# Designing a minibinder for the auxin response factor 5 PB1 domain

The target is the PB1 domain of auxin response factor 5 from Arabidopsis thaliana.

Target sequence: RTYTKVQKTGSVGRSIDVTSFKDYEELKSAIECMFGLEGLLTHPQSSGWKLVYVDYESDVLLVGDDPWEEFVGCVRCIRILSPTE

Starting binder: QSEAARARKKTERMVRHILHIVRQSLPAEGELTPESIRARSIEAFRKRAPNPSEETRRIFEAMLRDVLAAQ

This is the structural model for those sequences.
Amino acid sequence: RTYTKVQKTGSVGRSIDVTSFKDYEELKSAIECMFGLEGLLTHPQSSGWKLVYVDYESDVLLVGDDPWEEFVGCVRCIRILSPTE
Amino acid sequence: QSEAARARKKTERMVRHILHIVRQSLPAEGELTPESIRARSIEAFRKRAPNPSEETRRIFEAMLRDVLAAQ
């Protein structure tokens, strides 16, 4: 199984298996729970928090913009960006 | 102009992701051949863009051709 790193500045990173989730809602909820950010990644426009990923060609993209299966097949790592970043 | 360039780049990224996913999935199913890549890529593209613009279709065909030539 392939694990994907999830990183946030100032926190210990985690590794997750994105294929274990059914959709973006489950993924975001799990990441929120891991980092103590409950509710902040599901409403990024109001919270200012952003969830981005780096794809297989090193492009940085917002999590949630593409069909779930395309994201799962292309993600190399995930990064949580605070409102100040 | 500038909006058209952003739309084209977004389409190109979508096509690149489809072609990457197809190539990544095929070794588990058997041989990674030009014929299997083409068939699976067309299937995936039609599912993702069932009524593509002429420009989108041309982008897909050009990028698929490039992928096949690199195999």

All structures and rankings here are computed predictions about the interface, and none has been checked by experiment.

## Helix 1 and the acidic patch

The first variant combines His17Glu, Ile18Val, His20Phe and Arg48Glu, and scores far below the starting binder, which remains the working design. Originally, His17 hydrogen-bonds to target Asp55, and Arg48 on helix 2 forms a salt bridge with target Glu70. Glutamates in their place would face acidic residues, so repulsion may explain why the variant cannot be placed reliably on the target.

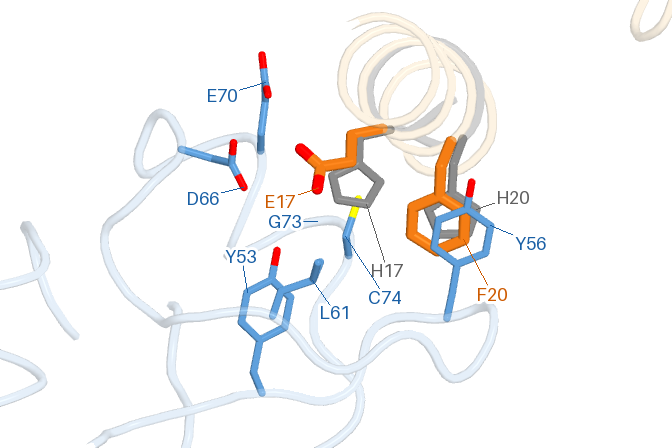
His17Glu and His20Phe are overlaid on the earlier pose, with old side chains in gray, new ones in orange and target residues, including Tyr56, Asp66 and Cys74, in blue. These views use one predicted model apiece and draw its polar contacts as dashes; the text goes by what most predictions agree on, which may be fewer bonds.

With Arg16Lys, Ile18Met, Ile21Phe and Ala44Tyr, the binder ranks far better. Lys16 keeps arginine's salt bridges to target Glu57 and Asp59 and adds Asp55, spanning an acidic patch. Phe21 lies against target Glu69 and Glu70, whereas isoleucine touched Glu70, Gly73 and Cys74. Tyr44 reaches from helix 2 to pack against and hydrogen-bond with target Glu70, where alanine made no lasting contact, while Met18 only grazes that residue. The binder's Arg13 also gains a salt bridge to target Asp59, and His17 a hydrogen bond to target Asp66. No single swap can take the credit, and all four enter the working design.

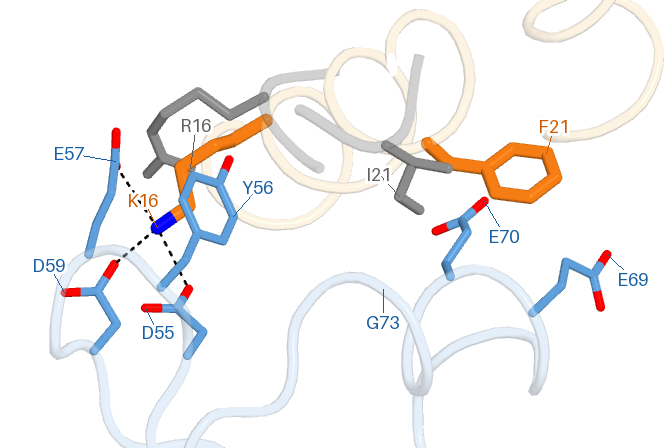
Arg16Lys and Ile21Phe appear with target Asp55, Glu57, Asp59, Glu69 and Glu70.

A variant carrying His17Met, Met18Asn, His20Trp and Gln24Ser ranks far worse than the working design and has no dependable binding geometry. Methionine cannot reproduce the hydrogen bonds from His17 to target Asp55 and Asp66. Tryptophan may also be too bulky where His20 rests on target Tyr56 and bonds to the backbone of Gly73.

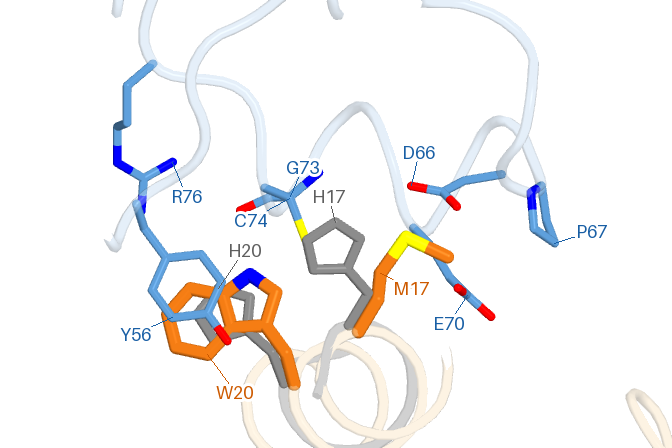
His17Met and His20Trp are laid onto the earlier pose near target Tyr56, Asp66 and Gly73.

The single swap Arg13Lys scores above the working design and is kept. Arginine paired with target Asp59 and touched Leu61; lysine preserves both contacts and adds salt bridges to Asp55 and Glu57. One helical turn away, the binder's Lys16 gives up its bridges to Asp55 and Asp59 and its packing on target Tyr56. The compact charged tip of Lys13 seems to fit among the carboxylates well enough to outweigh those losses.

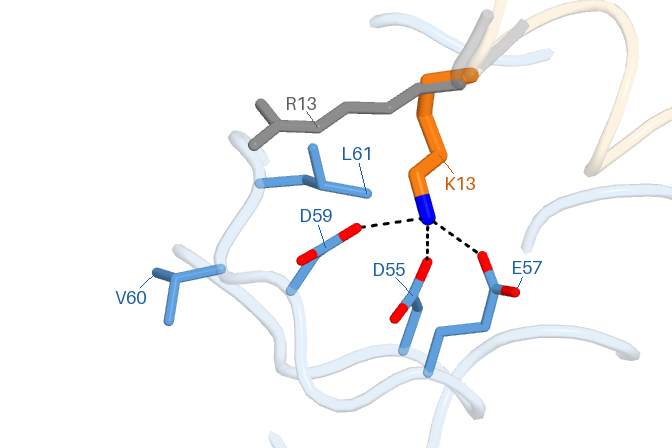
Arg13Lys is shown with target Asp55, Glu57, Asp59 and Leu61.

Together, Lys13Arg, Lys16Arg, His17Arg and Tyr44Phe score far below the working design, and no convincing complex emerges. The binder gains positive charge, so charge alone evidently does not satisfy this acidic surface. Arginine may fit poorly where His17 meets target Asp55 and Asp66, and Phe44 lacks the hydroxyl that bonded to target Glu70.

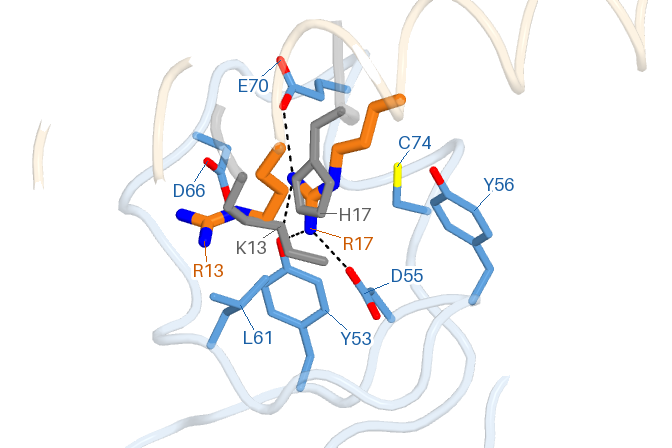
His17Arg and Lys13Arg are drawn beside target Asp55, Leu61 and Asp66.

## The surface around target Tyr56 and Gly73

His20Phe alone ranks about level with the working design and is not adopted. Either ring packs against target Tyr56 and Cys74, but phenylalanine forfeits the hydrogen bond to the Gly73 backbone. The binder's His17 meanwhile gains contact with Tyr56. The lost bond therefore appears dispensable, or is offset by packing.

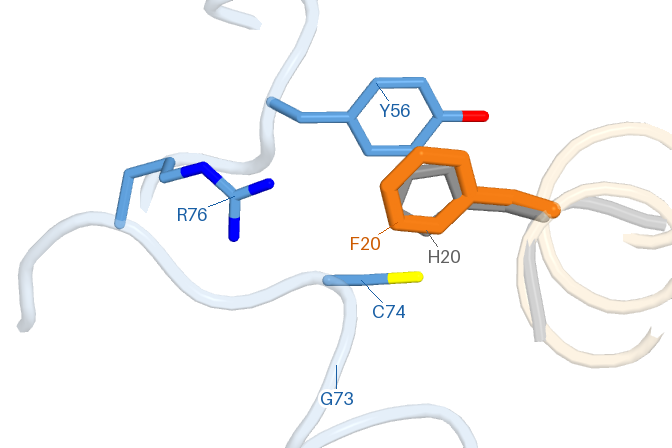
His20Phe is shown among target Tyr56, Gly73, Cys74 and Arg76.

When His20Phe is joined by Arg23Gln, Ser25Gln and Pro27Ala, the variant ranks better and becomes the working design. Phe20 again rests on target Tyr56 and Cys74, and the other three positions make no persistent contact before or after, so the contacts do not explain the gain. Replacing proline might steady the end of helix 1, but that swap is not tested alone.

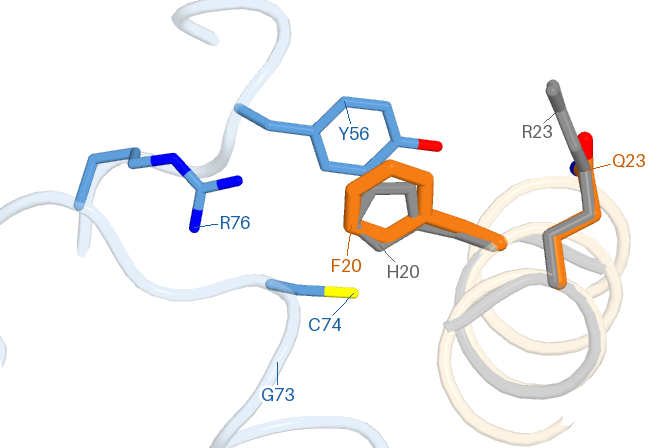
His20Phe and Arg23Gln appear with target Tyr56, Gly73 and Cys74.

The combination of Lys16Leu, Phe20Leu, Gln24Phe and Arg48Gln ranks far worse, and its position on the target is uncertain. It removes the charges that pair Lys16 with target Glu57 and Arg48 with target Glu70. Also gone are the ring at position 20 and the glutamine that now hydrogen-bonds to the backbone of target Gly73. Any of these losses could contribute.

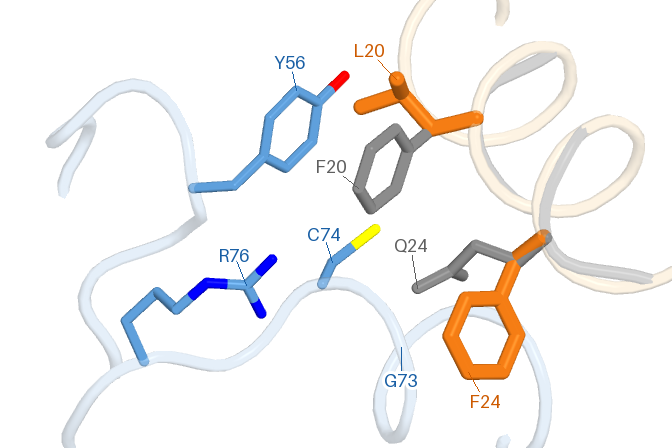
Phe20Leu and Gln24Phe are superimposed on the earlier pose beside target Tyr56, Gly73 and Cys74.

## Helix 2 and target Glu70

Lys16Arg, Met18Glu, Tyr44Phe and Arg48Glu give a variant that scores far below the working design, without a trustworthy docked structure. Target Glu70 would lose its hydrogen bond from Tyr44 and its salt bridge from Arg48, while acquiring glutamate neighbors at binder positions 18 and 48. A complementary site probably becomes a repulsive one.

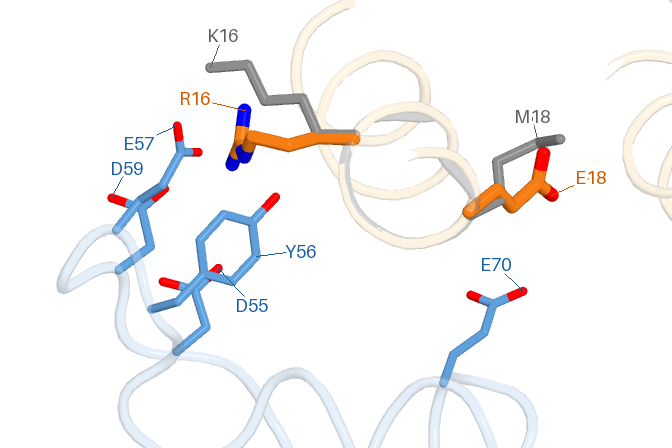
Lys16Arg and Met18Glu are set on the earlier pose with target Glu57, Asp59 and Glu70.

On its own, Arg48Leu ranks worse. Arginine lies against target Pro67 and pairs with Glu70, whereas the shorter, neutral leucine only brushes Glu70. A new salt bridge between binder Lys10 and target Asp65 does not make up the difference. Arg48 stays, and its reach and charge are the likely reasons it is favored.

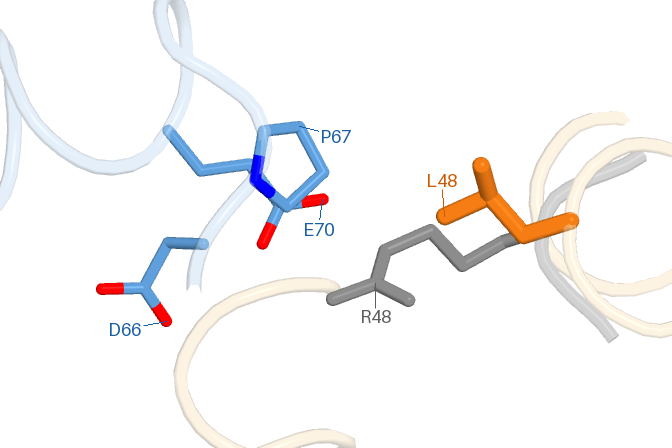
Arg48Leu is drawn with target Asp66, Pro67 and Glu70.

## The contact face of helix 1

A variant with Met14Phe, His17Leu, Met18His and Phe20Ser scores far below the working design and yields no reliable complex. In the working design, His17 nestles against target Tyr53, Tyr56 and Cys74 while bonding to Asp55 and Asp66. Leucine cannot supply those bonds, and serine is probably too small to replace Phe20 against Tyr56 and Cys74.

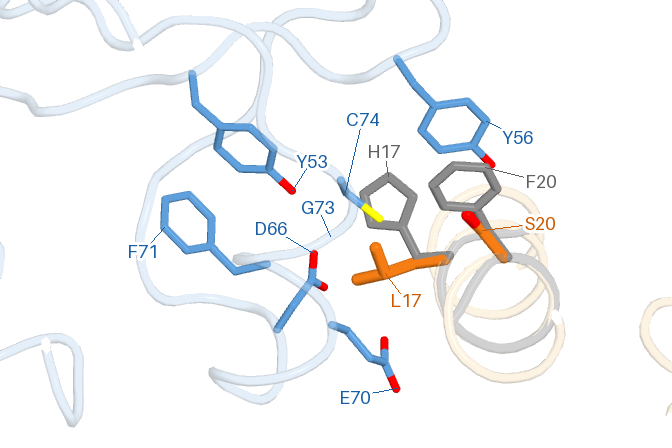
His17Leu and Phe20Ser are overlaid on the earlier pose near target Tyr53, Tyr56, Asp66 and Cys74.

Restoring starting residues through Lys13Arg, Lys16Arg, Met18Ile and Phe21Ile makes the binder rank far worse. Arg13 touches target Leu61 but loses the salt bridges to the acidic patch, although Arg16 picks up Asp59. Ile21 trades target Glu69 for Gly73 and Cys74, and the binder's Gln24 loses its hold on Gly73. The result agrees with the earlier preference for Lys13, though the other swaps may share responsibility.

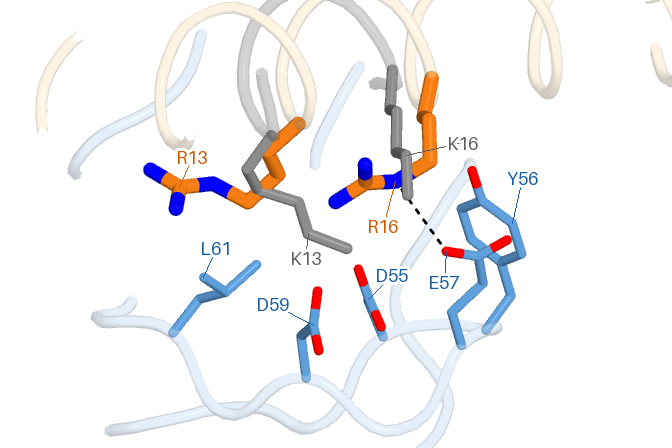
Lys13Arg and Lys16Arg are shown with target Asp55, Glu57, Asp59 and Leu61.

His17Leu by itself scores far below the working design. Leucine still packs against target Tyr56 and Cys74, but loses contact with Tyr53 and the hydrogen bonds to Asp55 and Asp66. This swap isolates the importance of His17 and suggests that hydrophobic packing cannot substitute for a ring able to hydrogen-bond to carboxylates.

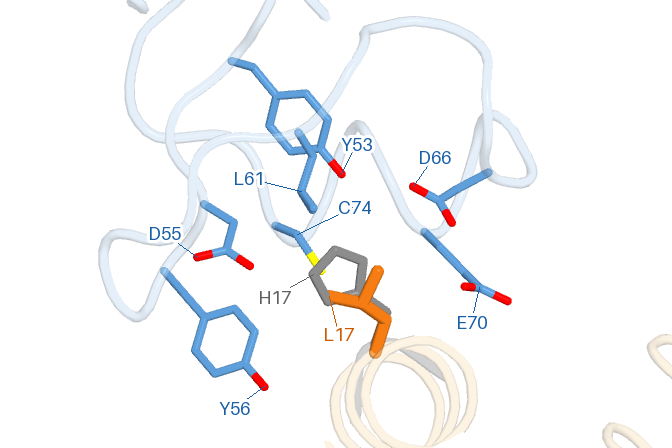
His17Leu appears among target Tyr53, Asp55, Tyr56, Asp66 and Cys74.

With Lys13Arg, Lys16Arg, Gln25Glu and Glu43Ala, the variant ranks far worse and cannot be positioned with confidence. Neither Gln25 nor Glu43 holds a steady contact with the target, which points toward the lysines at the acidic patch as the more important loss. Earlier designs do dock with both arginines, however, so indirect effects of the other swaps remain possible.

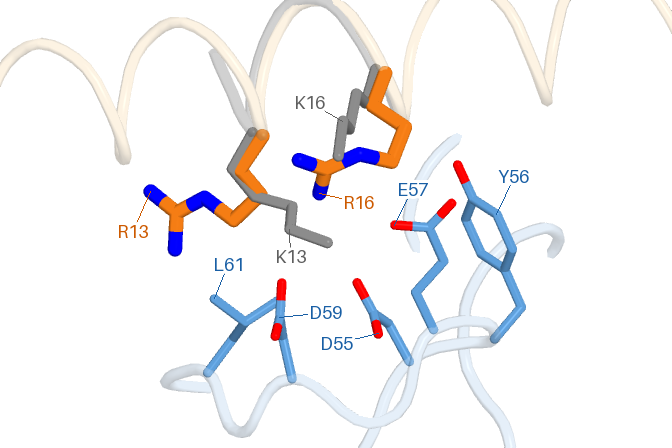
Lys13Arg and Lys16Arg are drawn beside target Asp55, Tyr56, Glu57 and Asp59.

Lys13Glu, Met18Ile, Phe20Tyr and Phe21Leu together score far below the working design, again with no credible placement. Glu13 would put a negative charge against target Asp55, Glu57 and Asp59, making repulsion a likely cause. Altered packing at binder positions 20 and 21 could add to the penalty.

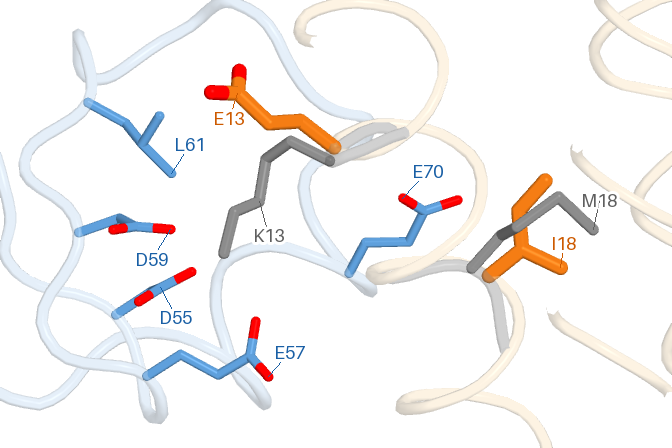
Lys13Glu and Met18Ile are laid onto the earlier pose near target Asp55, Glu57, Asp59 and Glu70.

The variant bearing Lys16Arg, Phe20Arg, Gln24Ala and Thr33Ser ranks worse and is set aside. Arg16 retains the salt bridge to target Glu57 but loses the backbone hydrogen bond with Tyr56. Arg20 packs against target Tyr56 and bonds to the Gly73 backbone, yet leaves Cys74 and brings its positive charge close to target Arg76. Ala24 no longer reaches Gly73, and loop position 33 has no lasting contact either way. Repulsion and lost contacts plausibly share the cost.

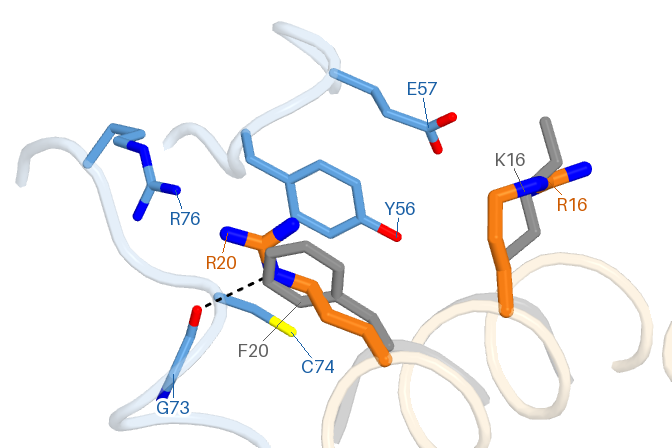
Phe20Arg and Lys16Arg appear with target Tyr56, Glu57, Gly73 and Arg76.

## The whole interface

The best design carries Arg13Lys, Arg16Lys, Ile18Met, His20Phe, Ile21Phe, Arg23Gln, Ser25Gln, Pro27Ala and Ala44Tyr. It ranks far better than the starting binder, and its interface is predicted with confidence.

Final binder: QSEAARARKKTEKMVKHMLFFVQQQLAAEGELTPESIRARSIEYFRKRAPNPSEETRRIFEAMLRDVLAAQ

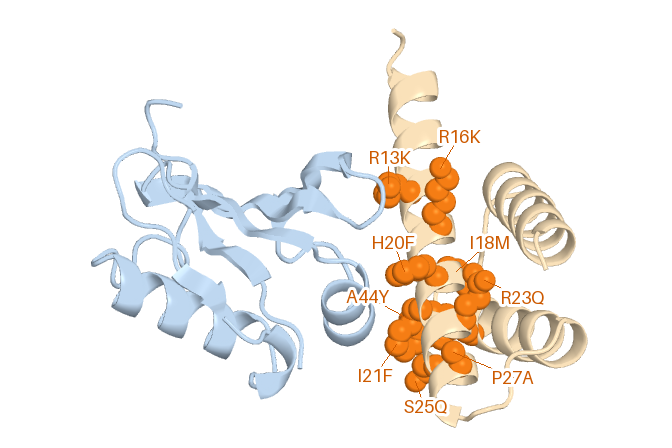
The final complex shows the target in pale blue and the binder in pale orange, with side chains that differ from the start as orange spheres.

The predictions favor a binder that meets the target's acidic residues with well-placed positive and polar groups. On helix 1, this means lysine at 13 for target Asp55, Glu57 and Asp59, and histidine at 17 for Asp55 and Asp66. On helix 2, it means arginine at 48 for target Pro67 and Glu70. Single swaps support each of these choices.

Grouped swaps give less direct support to binder Lys16 beside target Glu57, Phe21 against Glu69 and Glu70, Gln24 at the Gly73 backbone, and Tyr44 bonded to Glu70. Position 20 suits a ring against target Tyr56 and Cys74, with histidine and phenylalanine ranking alike.

The predictions disfavor leucine at 17 or 48 and arginine in place of Lys13. With less certainty, they also argue against acidic side chains at 13, 17 or 48, and against a positive charge at 20, where target Arg76 lies close by.